The starting design, an 83-residue minibinder, lay with its fourth strand along an extended loop of the target, the SUKH-4 immunity protein of a Frondihabitans toxin-antitoxin system. All structures and outcomes described here were predicted by computation, and none was measured.

Target sequence: MAGDARFGIELDEHSGETHPGDGPAETQLVAGEEMSIVGHVWSRDAERIVQAPDGRVLIIDPSGANPALLNTGLDKTEAFLEAFRVFYLGDRPPVVPQMTVAEARERLAALQRGETLADPVAPAAAPRADRVAILRQTLTEQDAMSIAPGTWWSRILQRPEFDA

Starting design: SLSLVERRLANGEEHSAELFRDDRGRWELRLRIVVRGKFFPIVIPIYSERSFERKIRELRELFPEFADTLRSYRDVVFREMRR

In silico complex, binder last:
Amino acid sequence: MAGDARFGIELDEHSGETHPGDGPAETQLVAGEEMSIVGHVWSRDAERIVQAPDGRVLIIDPSGANPALLNTGLDKTEAFLEAFRVFYLGDRPPVVPQMTVAEARERLAALQRGETLADPVAPAAAPRADRVAILRQTLTEQDAMSIAPGTWWSRILQRPEFDA
Amino acid sequence: SLSLVERRLANGEEHSAELFRDDRGRWELRLRIVVRGKFFPIVIPIYSERSFERKIRELRELFPEFADTLRSYRDVVFREMRR
Repeated sequence: MAGDARFGIELDEHSGETHPGDGPAETQLVAGEEMSIVGHVWSRDAERIVQAPDGRVLIIDPSGANPALLNTGLDKTEAFLEAFRVFYLGDRPPVVPQMTVAEARERLAALQRGETLADPVAPAAAPRADRVAILRQTLTEQDAMSIAPGTWWSRILQRPEFDA
Repeated sequence: SLSLVERRLANGEEHSAELFRDDRGRWELRLRIVVRGKFFPIVIPIYSERSFERKIRELRELFPEFADTLRSYRDVVFREMRR
């Protein structure tokens, strides 16, 4: 399973952009409006992820019925996937050192200030409750509308691992 | 995994980048960068060409020459992810 197997979300590699050598963007009619197909949930025959002309990202069934907001923009969908990835890393933290670009920025700044740096370590698992709080704060900061009651992500957040 | 960059500098510093598919099927770049003897093991998840370009811009603020080199492999990265 590609993308985020826990949610079934898979974004097309060219989503939101047109590139030389690509064929025409695939589209689908949704409530009378032509939208770009940018991915799927589980399979393209199960649910599709589409982007409206105004930038909203929606989940639809293949017929175009029952559209549901996923995120207010495709960059927000990507930010959500990253936030959940960070959360789940705490359940099975990698055994090797790693850091994000943001962490590397802070580490490089400290080095440039002449501070003593510890060796990088594998991420330590924080208690799940702390990680849930950080996750929810991040999602709210990135795209609060997309986690309001009744949204697709709000149903994901009802899963037991988020009941911290 | 696909090795994209492997470079050992005269001062013993090592810079490398590898395209890797994790155990959940998600793609990421694994970077190993050494500056003044200090190790920066950076992981960059890749969801799209848009996210790749955004992350390269962020990386460029820190390691401009390495980021430019990595960006030159954009087509190789996305061709491999399509397989």

Binder P41 and V43 formed backbone hydrogen bonds with target M99. Beside them, binder F40, I42, I44, L62 and F63 covered a hydrophobic helical face made of target V101, A104, L108 and L111. A more polar patch paired binder E28 with target R85 and binder R54 with target E78, while binder R24 and R26 lay close to target arginines. Each round edited the binder and was judged against the incumbent, the best design up to that point.

Round 1 made Y47->N + E49->T. Y47, in a loop, had rested on target L81 and E82, and E49, in the first helix, had hydrogen-bonded to target E13, H14 and H19. The pair was computed to be neutral and was not kept. Neither new residue held a steady contact, and the binder shifted. New salt bridges from binder D23 to target R85 and binder R24 to target E82 may have offset the losses.

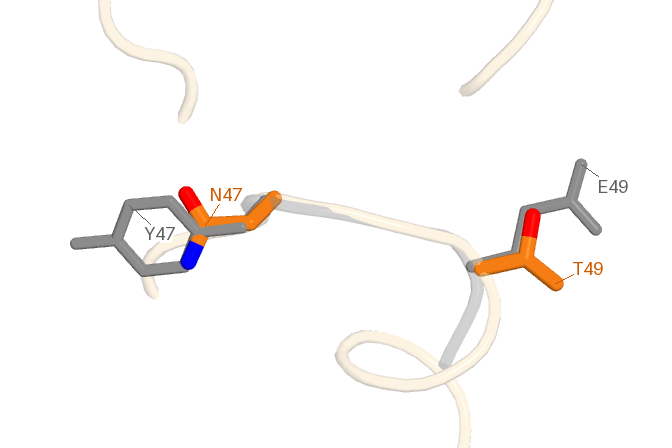
Y47->N + E49->T with the earlier binder overlaid on the new pose, old side chains gray and new ones orange; target residues, otherwise blue, are too distant to appear. Dashes in these pictures mark polar contacts in a single prediction; the discussion ignores those that don't recur across predictions.

Round 2 tried E49->Y + L62->D, replacing the glutamate beside target H14 and H19 and a first-helix leucine lying against target A104, R105 and L108. The computed result was about level with the incumbent, which stayed. Y49 kept the backbone bond to target E13 and leaned on H14. D62 formed a salt bridge with target R105, perhaps compensating for lost hydrophobic contact.

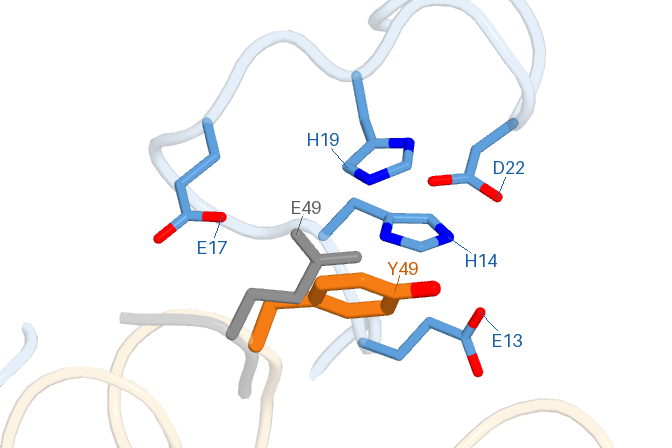
E49->Y beside target E13, H14, E17 and H19.

Round 3 introduced F40->I + I42->Y in the fourth strand, where F40 had touched target A104, R107, L108 and L111, and I42 had touched V101 and A104. This was computed to be strongly unfavorable and was discarded. The binder could no longer be placed reliably, so its contacts could not be read. Shrinking one side chain while enlarging the other plausibly spoiled the fit to the target helix, though neither edit was tested alone.

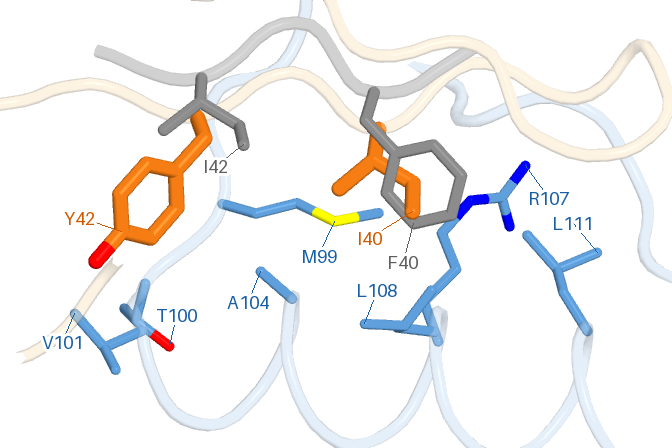
F40->I + I42->Y with target V101, A104, R107, L108 and L111.

In round 4, K38->V replaced a fourth-strand lysine that lay across target L111 and L117. The edit was computed to make little difference and was left out. V38 retained the contact with L111, suggesting that neither the lysine's charge nor its reach was essential.

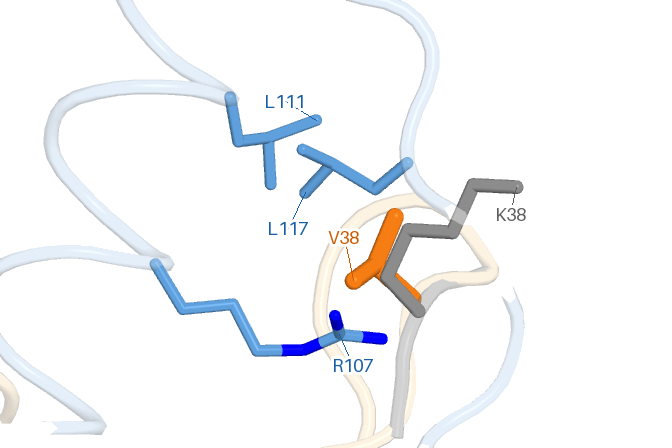
K38->V near target R107, L111 and L117.

Round 5 tested Y47->N alone, removing the ring that sat on target L81 and E82. It was computed to be neutral, and the incumbent remained. N47 had no lasting contact and the pose moved, bringing binder F39 onto target V96 and binder D23 to target R85. The loss of the tyrosine seemed to be absorbed by this rearrangement.

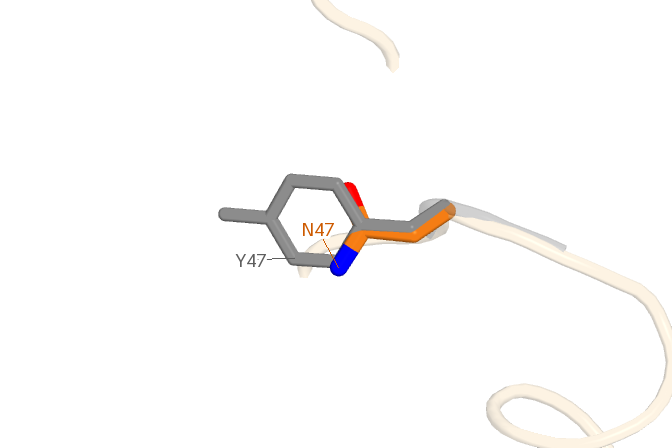
Y47->N with the earlier binder overlaid on the new pose and no target residue near enough to draw.

Round 6 combined R24->Y + R26->D + E49->D. Loop residue R24 had been near target R6 and R92, and R26, in the third strand, had paired with target D4 while crowding R85. E49 had bonded to target E13, H14 and H19. The combination was computed to be favorable and became the incumbent. Y24 lay against target R6, D26 formed a salt bridge with that arginine despite the nearby target D4, and D49 still held target E13 and H14. Relief of repulsion between positive charges was a likely reason, although no single edit could be credited.

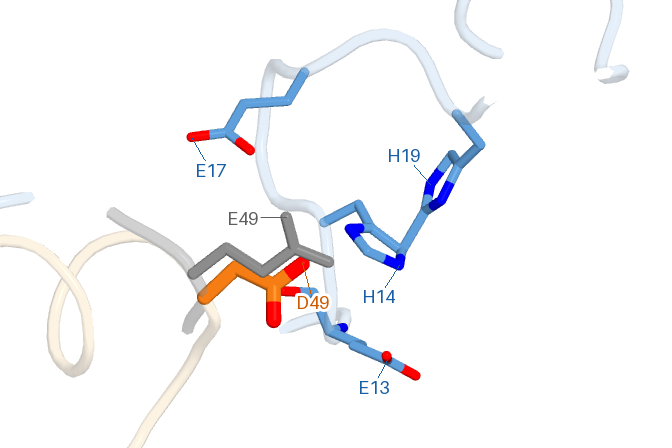
E49->D beside target E13, H14, E17 and H19.

Round 7 made G25->S + D49->H. G25, in the third strand, had only grazed target G3, while D49 had bonded to target E13 and H14. Computed to be favorable, both edits were carried forward. S25 had no steady partner, but H49 kept the backbone bond to target E13, added a hydrogen bond to it and reached E17. Removing a negative charge beside these glutamates may have helped, as may a strand residue less flexible than glycine.

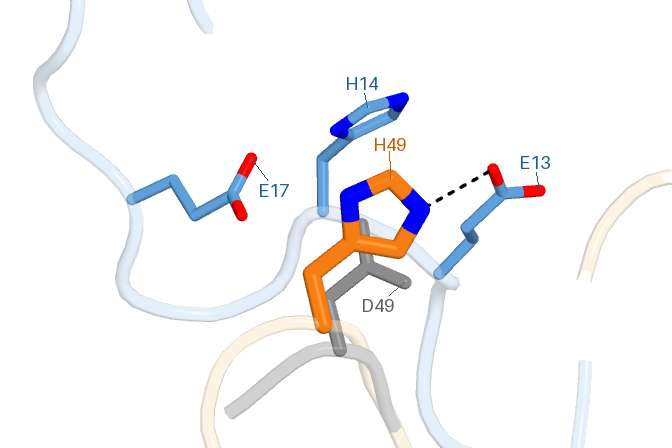
D49->H with target E13, H14 and E17.

Round 8 changed the fourth strand with P41->Y + I42->W + P45->R. P41 had nestled among target P97, Q98, M99 and P120, I42 against V101 and A104, and P45 against E82 and R85. The set was computed to be highly unfavorable and was dropped. Y41 kept its backbone bond to target M99, but binder V43 lost its own, and binder I44 left target V101. The bulky W42, now against target M99 and A104, may have pried the strand away, while R45 put a positive charge beside target R85.

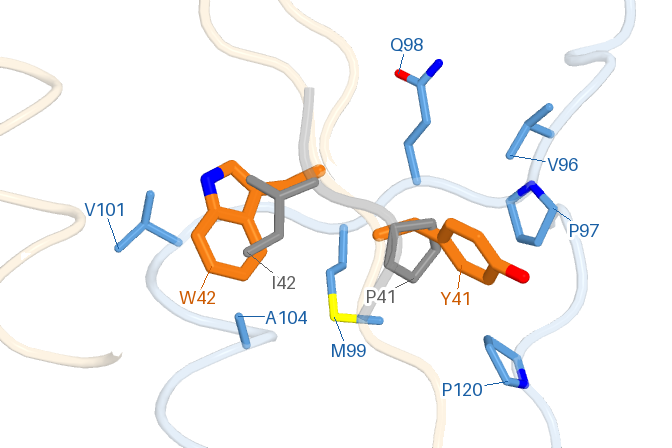
P41->Y + I42->W among target V96, P97, M99, V101, A104 and P120.

Round 9 isolated P41->Y, at the proline that met target P97 through M99 and P120. Alone it was computed to be neutral, and it was not adopted. Y41 lay on target P97 and P120 with the backbone pairing intact. The damage in round 8 therefore probably required I42->W, P45->R or both.

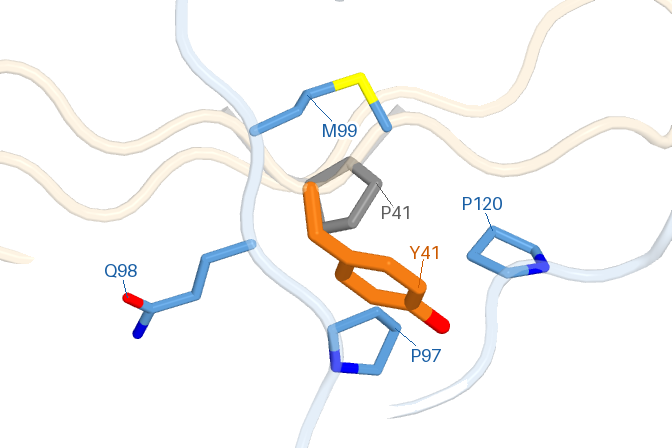
P41->Y with target P97, Q98, M99 and P120.

Round 10 tried L62->I + F78->A. L62 had contacted target A104, R105 and L108, and F78, in the second helix, had rested on target E13. The result was computed to be unfavorable, so the incumbent stood. I62 kept the same partners, whereas A78 scarcely reached E13. Loss of the large ring was a plausible cost, but so was placing a beta-branched residue in a helix.

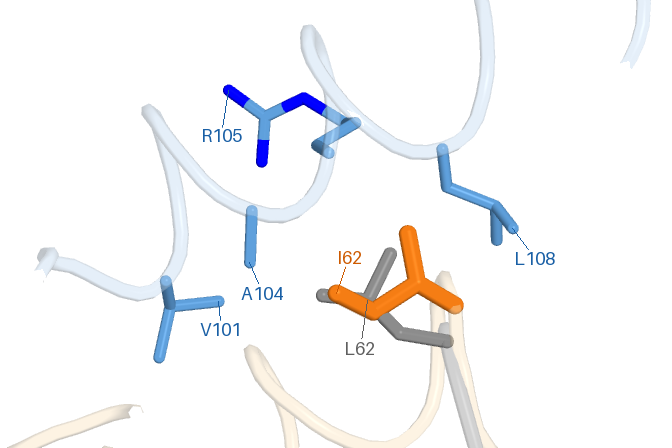
L62->I facing target V101, A104, R105 and L108.

In round 11, P41->R + E58->G replaced the proline beside target P97 through M99 and P120, along with a first-helix glutamate that brushed target V101 and R105. The pair was computed to be unfavorable and was set aside. R41 kept the backbone bond to M99, but its packing was reduced to target V96, and binder F40 lost target L111. Poorer packing, or a helix loosened by glycine, could have explained the decline.

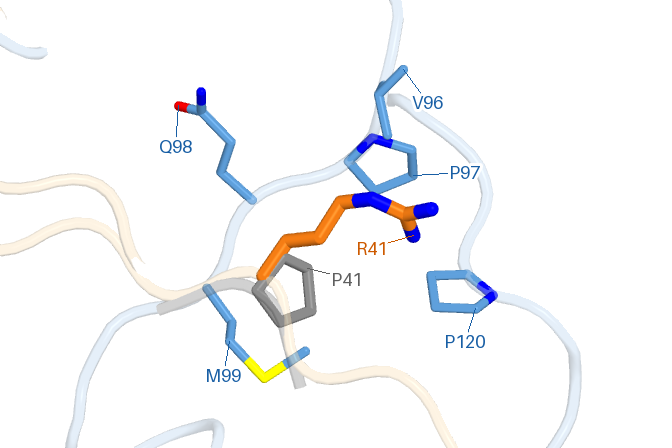
P41->R near target V96, P97, Q98, M99 and P120.

Round 12 made the single edit D26->F, at an aspartate that by then only skimmed target G3. It was computed to be favorable and gave a new incumbent. F26 settled against target A5, R6, L81 and R85, and binder Y24 gained target Y88, although binder H49 lost its backbone bond to target E13. The ring probably suited a recess lined by alanine, leucine and the aliphatic stems of the arginines. Charged residues can offer a useful nonpolar surface in this way.

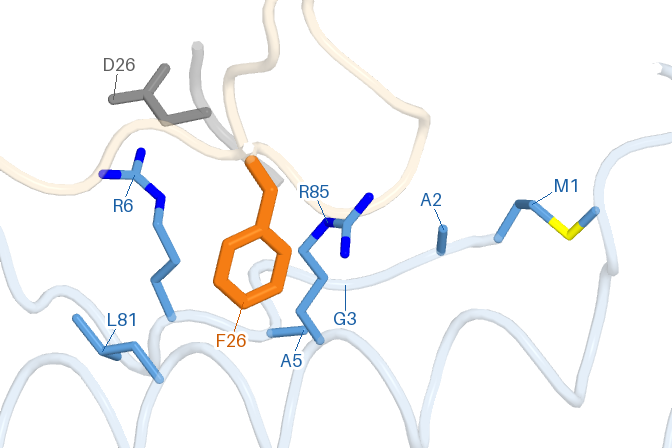
D26->F among target G3, A5, R6, L81 and R85.

Round 13 introduced R36->G + Y47->K, both in loops. R36 had touched target L111, and Y47 had lain on target L81 and E82, hydrogen-bonding to the latter. These edits were computed to be strongly unfavorable and were rejected. G36 had no stable contact, and binder K38 also came off L111. K47 formed a salt bridge with E82, which evidently did not make up for the other changes.

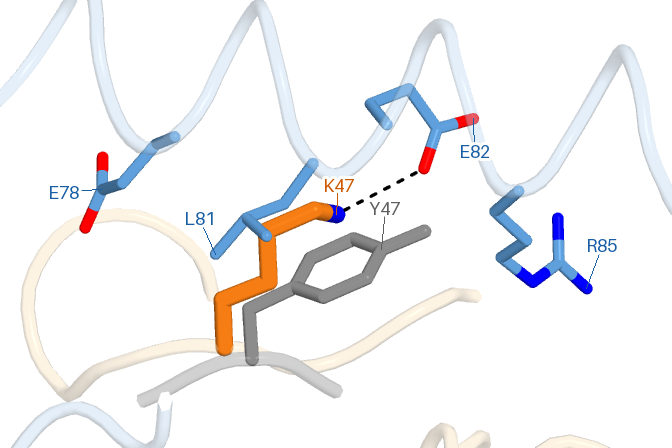
Y47->K beside target E78, L81, E82 and R85.

Round 14 applied Y47->R alone to the same tyrosine over target L81 and E82. This too was computed to be very unfavorable, leaving the incumbent in place. R47 kept both partners and formed a salt bridge with E82, so its contacts did not explain the drop. Since asparagine had been tolerated in the starting design, a long cationic side chain near target R85 was a likelier problem than loss of the ring.

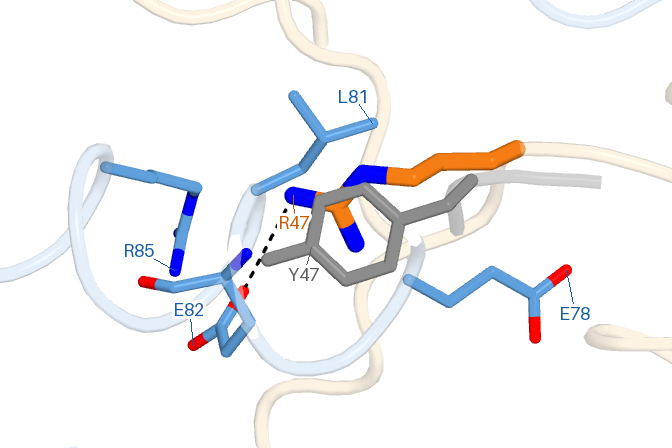
Y47->R beside target E78, L81, E82 and R85.

Round 15 tried Y47->F + D75->G, removing the hydroxyl from the tyrosine at target E82 and a second-helix aspartate in marginal contact with target H19. The computed outcome was essentially unchanged, and neither edit was kept. F47 still covered target L81 and E82, so the hydrogen bond appeared dispensable. Binder F26 lost target L81 here as it had in rounds 13 and 14, making that loss an unlikely cause of those declines.

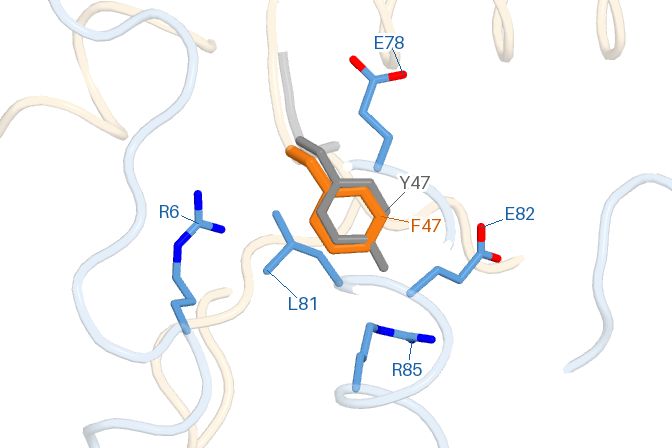
Y47->F with target R6, E78, L81, E82 and R85.

Round 16 made F26->D + P45->Q. F26 had sat among target A5, R6, L81 and R85, and P45 had also touched R85. The pair was computed to be markedly unfavorable and was discarded. D26 formed a salt bridge with R85 and Q45 stayed against it, but the ring's packing was gone and binder Y24 left target Y88. Undoing round 12 probably accounted for part of the cost, and losing the rigid proline may have added to it.

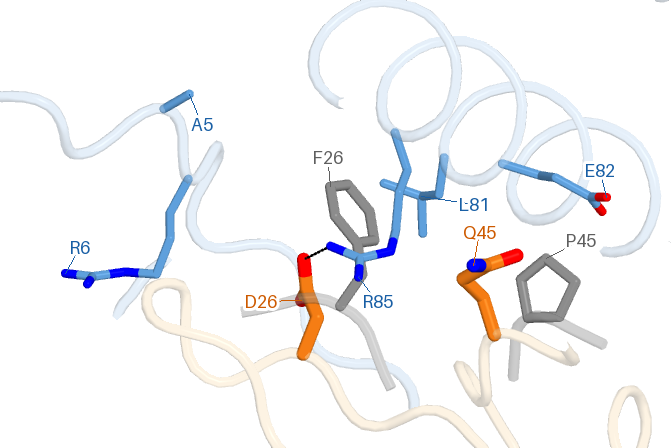
F26->D + P45->Q with target A5, R6, L81, E82 and R85.

In round 17, L62->F enlarged the side chain facing target A104, R105 and L108. It was computed to be neutral and was not retained. F62 kept those partners and also reached target V101, suggesting that the site had room for a ring but was already well served by leucine.

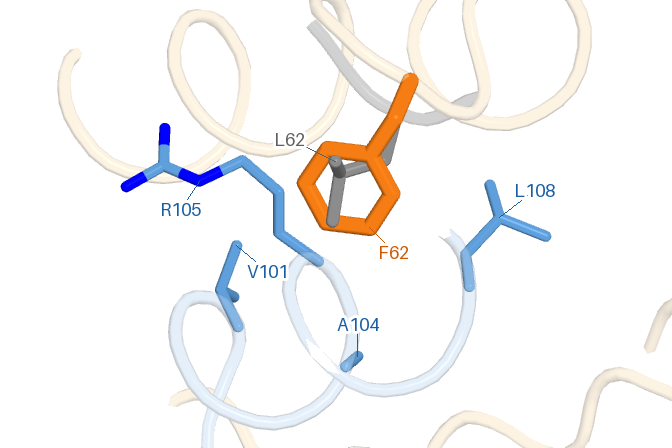
L62->F facing target V101, A104, R105 and L108.

Round 18 tested V43->H, at a fourth-strand valine that touched target Q98 and paired with the backbone of M99. The edit was computed to have no appreciable effect, and the incumbent stayed. H43 preserved both contacts and added a hydrogen bond to Q98, which may simply have replaced bonds to water.

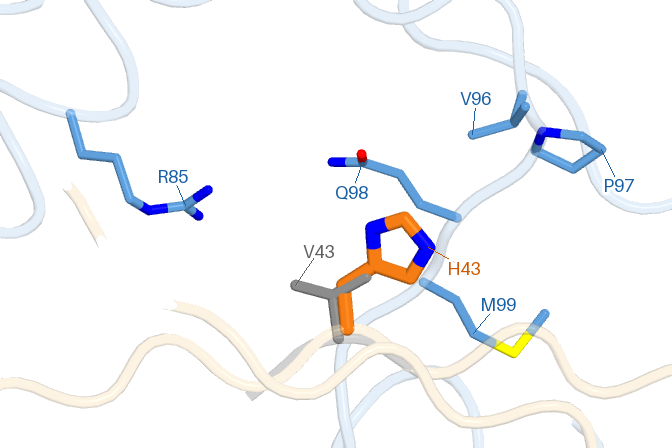
V43->H near target R85, V96, P97, Q98 and M99.

The best design overall was the incumbent from round 12, carrying R24->Y + G25->S + R26->F + E49->H. It was computed to be far more favorable than the start, with a confidently predicted interface.

Final design: SLSLVERRLANGEEHSAELFRDDYSFWELRLRIVVRGKFFPIVIPIYSHRSFERKIRELRELFPEFADTLRSYRDVVFREMRR

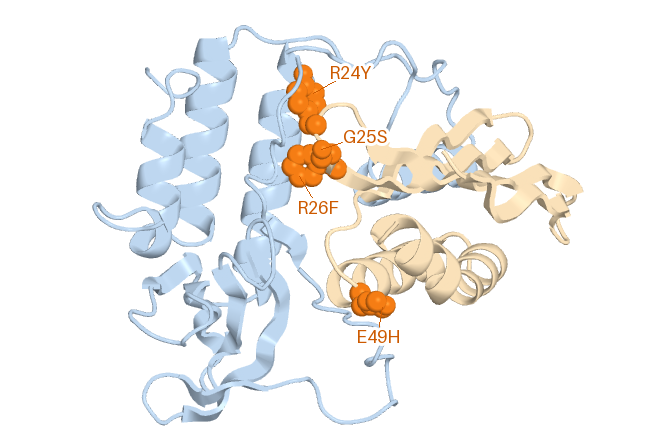
The whole final complex, with the target pale blue, the binder pale orange and the side chains that differ from the start as orange spheres.

Taken together, the predictions favored a binder whose fourth strand paired with target M99 through the backbone at positions 41 and 43, with hydrophobic F40, I42, I44 and L62 covering the target helix from V101 to L111. They favored an aromatic ring at binder position 26, against target A5, R6, L81 and R85, the only gain traced to a single edit. Binder Y24, S25 and H49 arrived in favorable combinations, with H49 ending beside target D12 and P20. At binder position 47, an uncharged ring preserved the contact with target L81 and E82. Salt bridges from binder D23, E28, R54 and E61 to target R92, R85, E78 and R105, respectively, accompanied this packing, though those binder residues were never edited.

Binder positions 38, 41, 43 and 62 accepted some substitutions without gain. The predictions argued against a positive charge at position 47 and, less directly, against arginines at 24, 26 and 45, near the target's own. They also disfavored the combinations that put a large aromatic at 42, shrank F40 or F78, or placed glycine at 36 or 58. On this surface, a well-fitted nonpolar side chain was generally predicted to be worth more than an added salt bridge or hydrogen bond.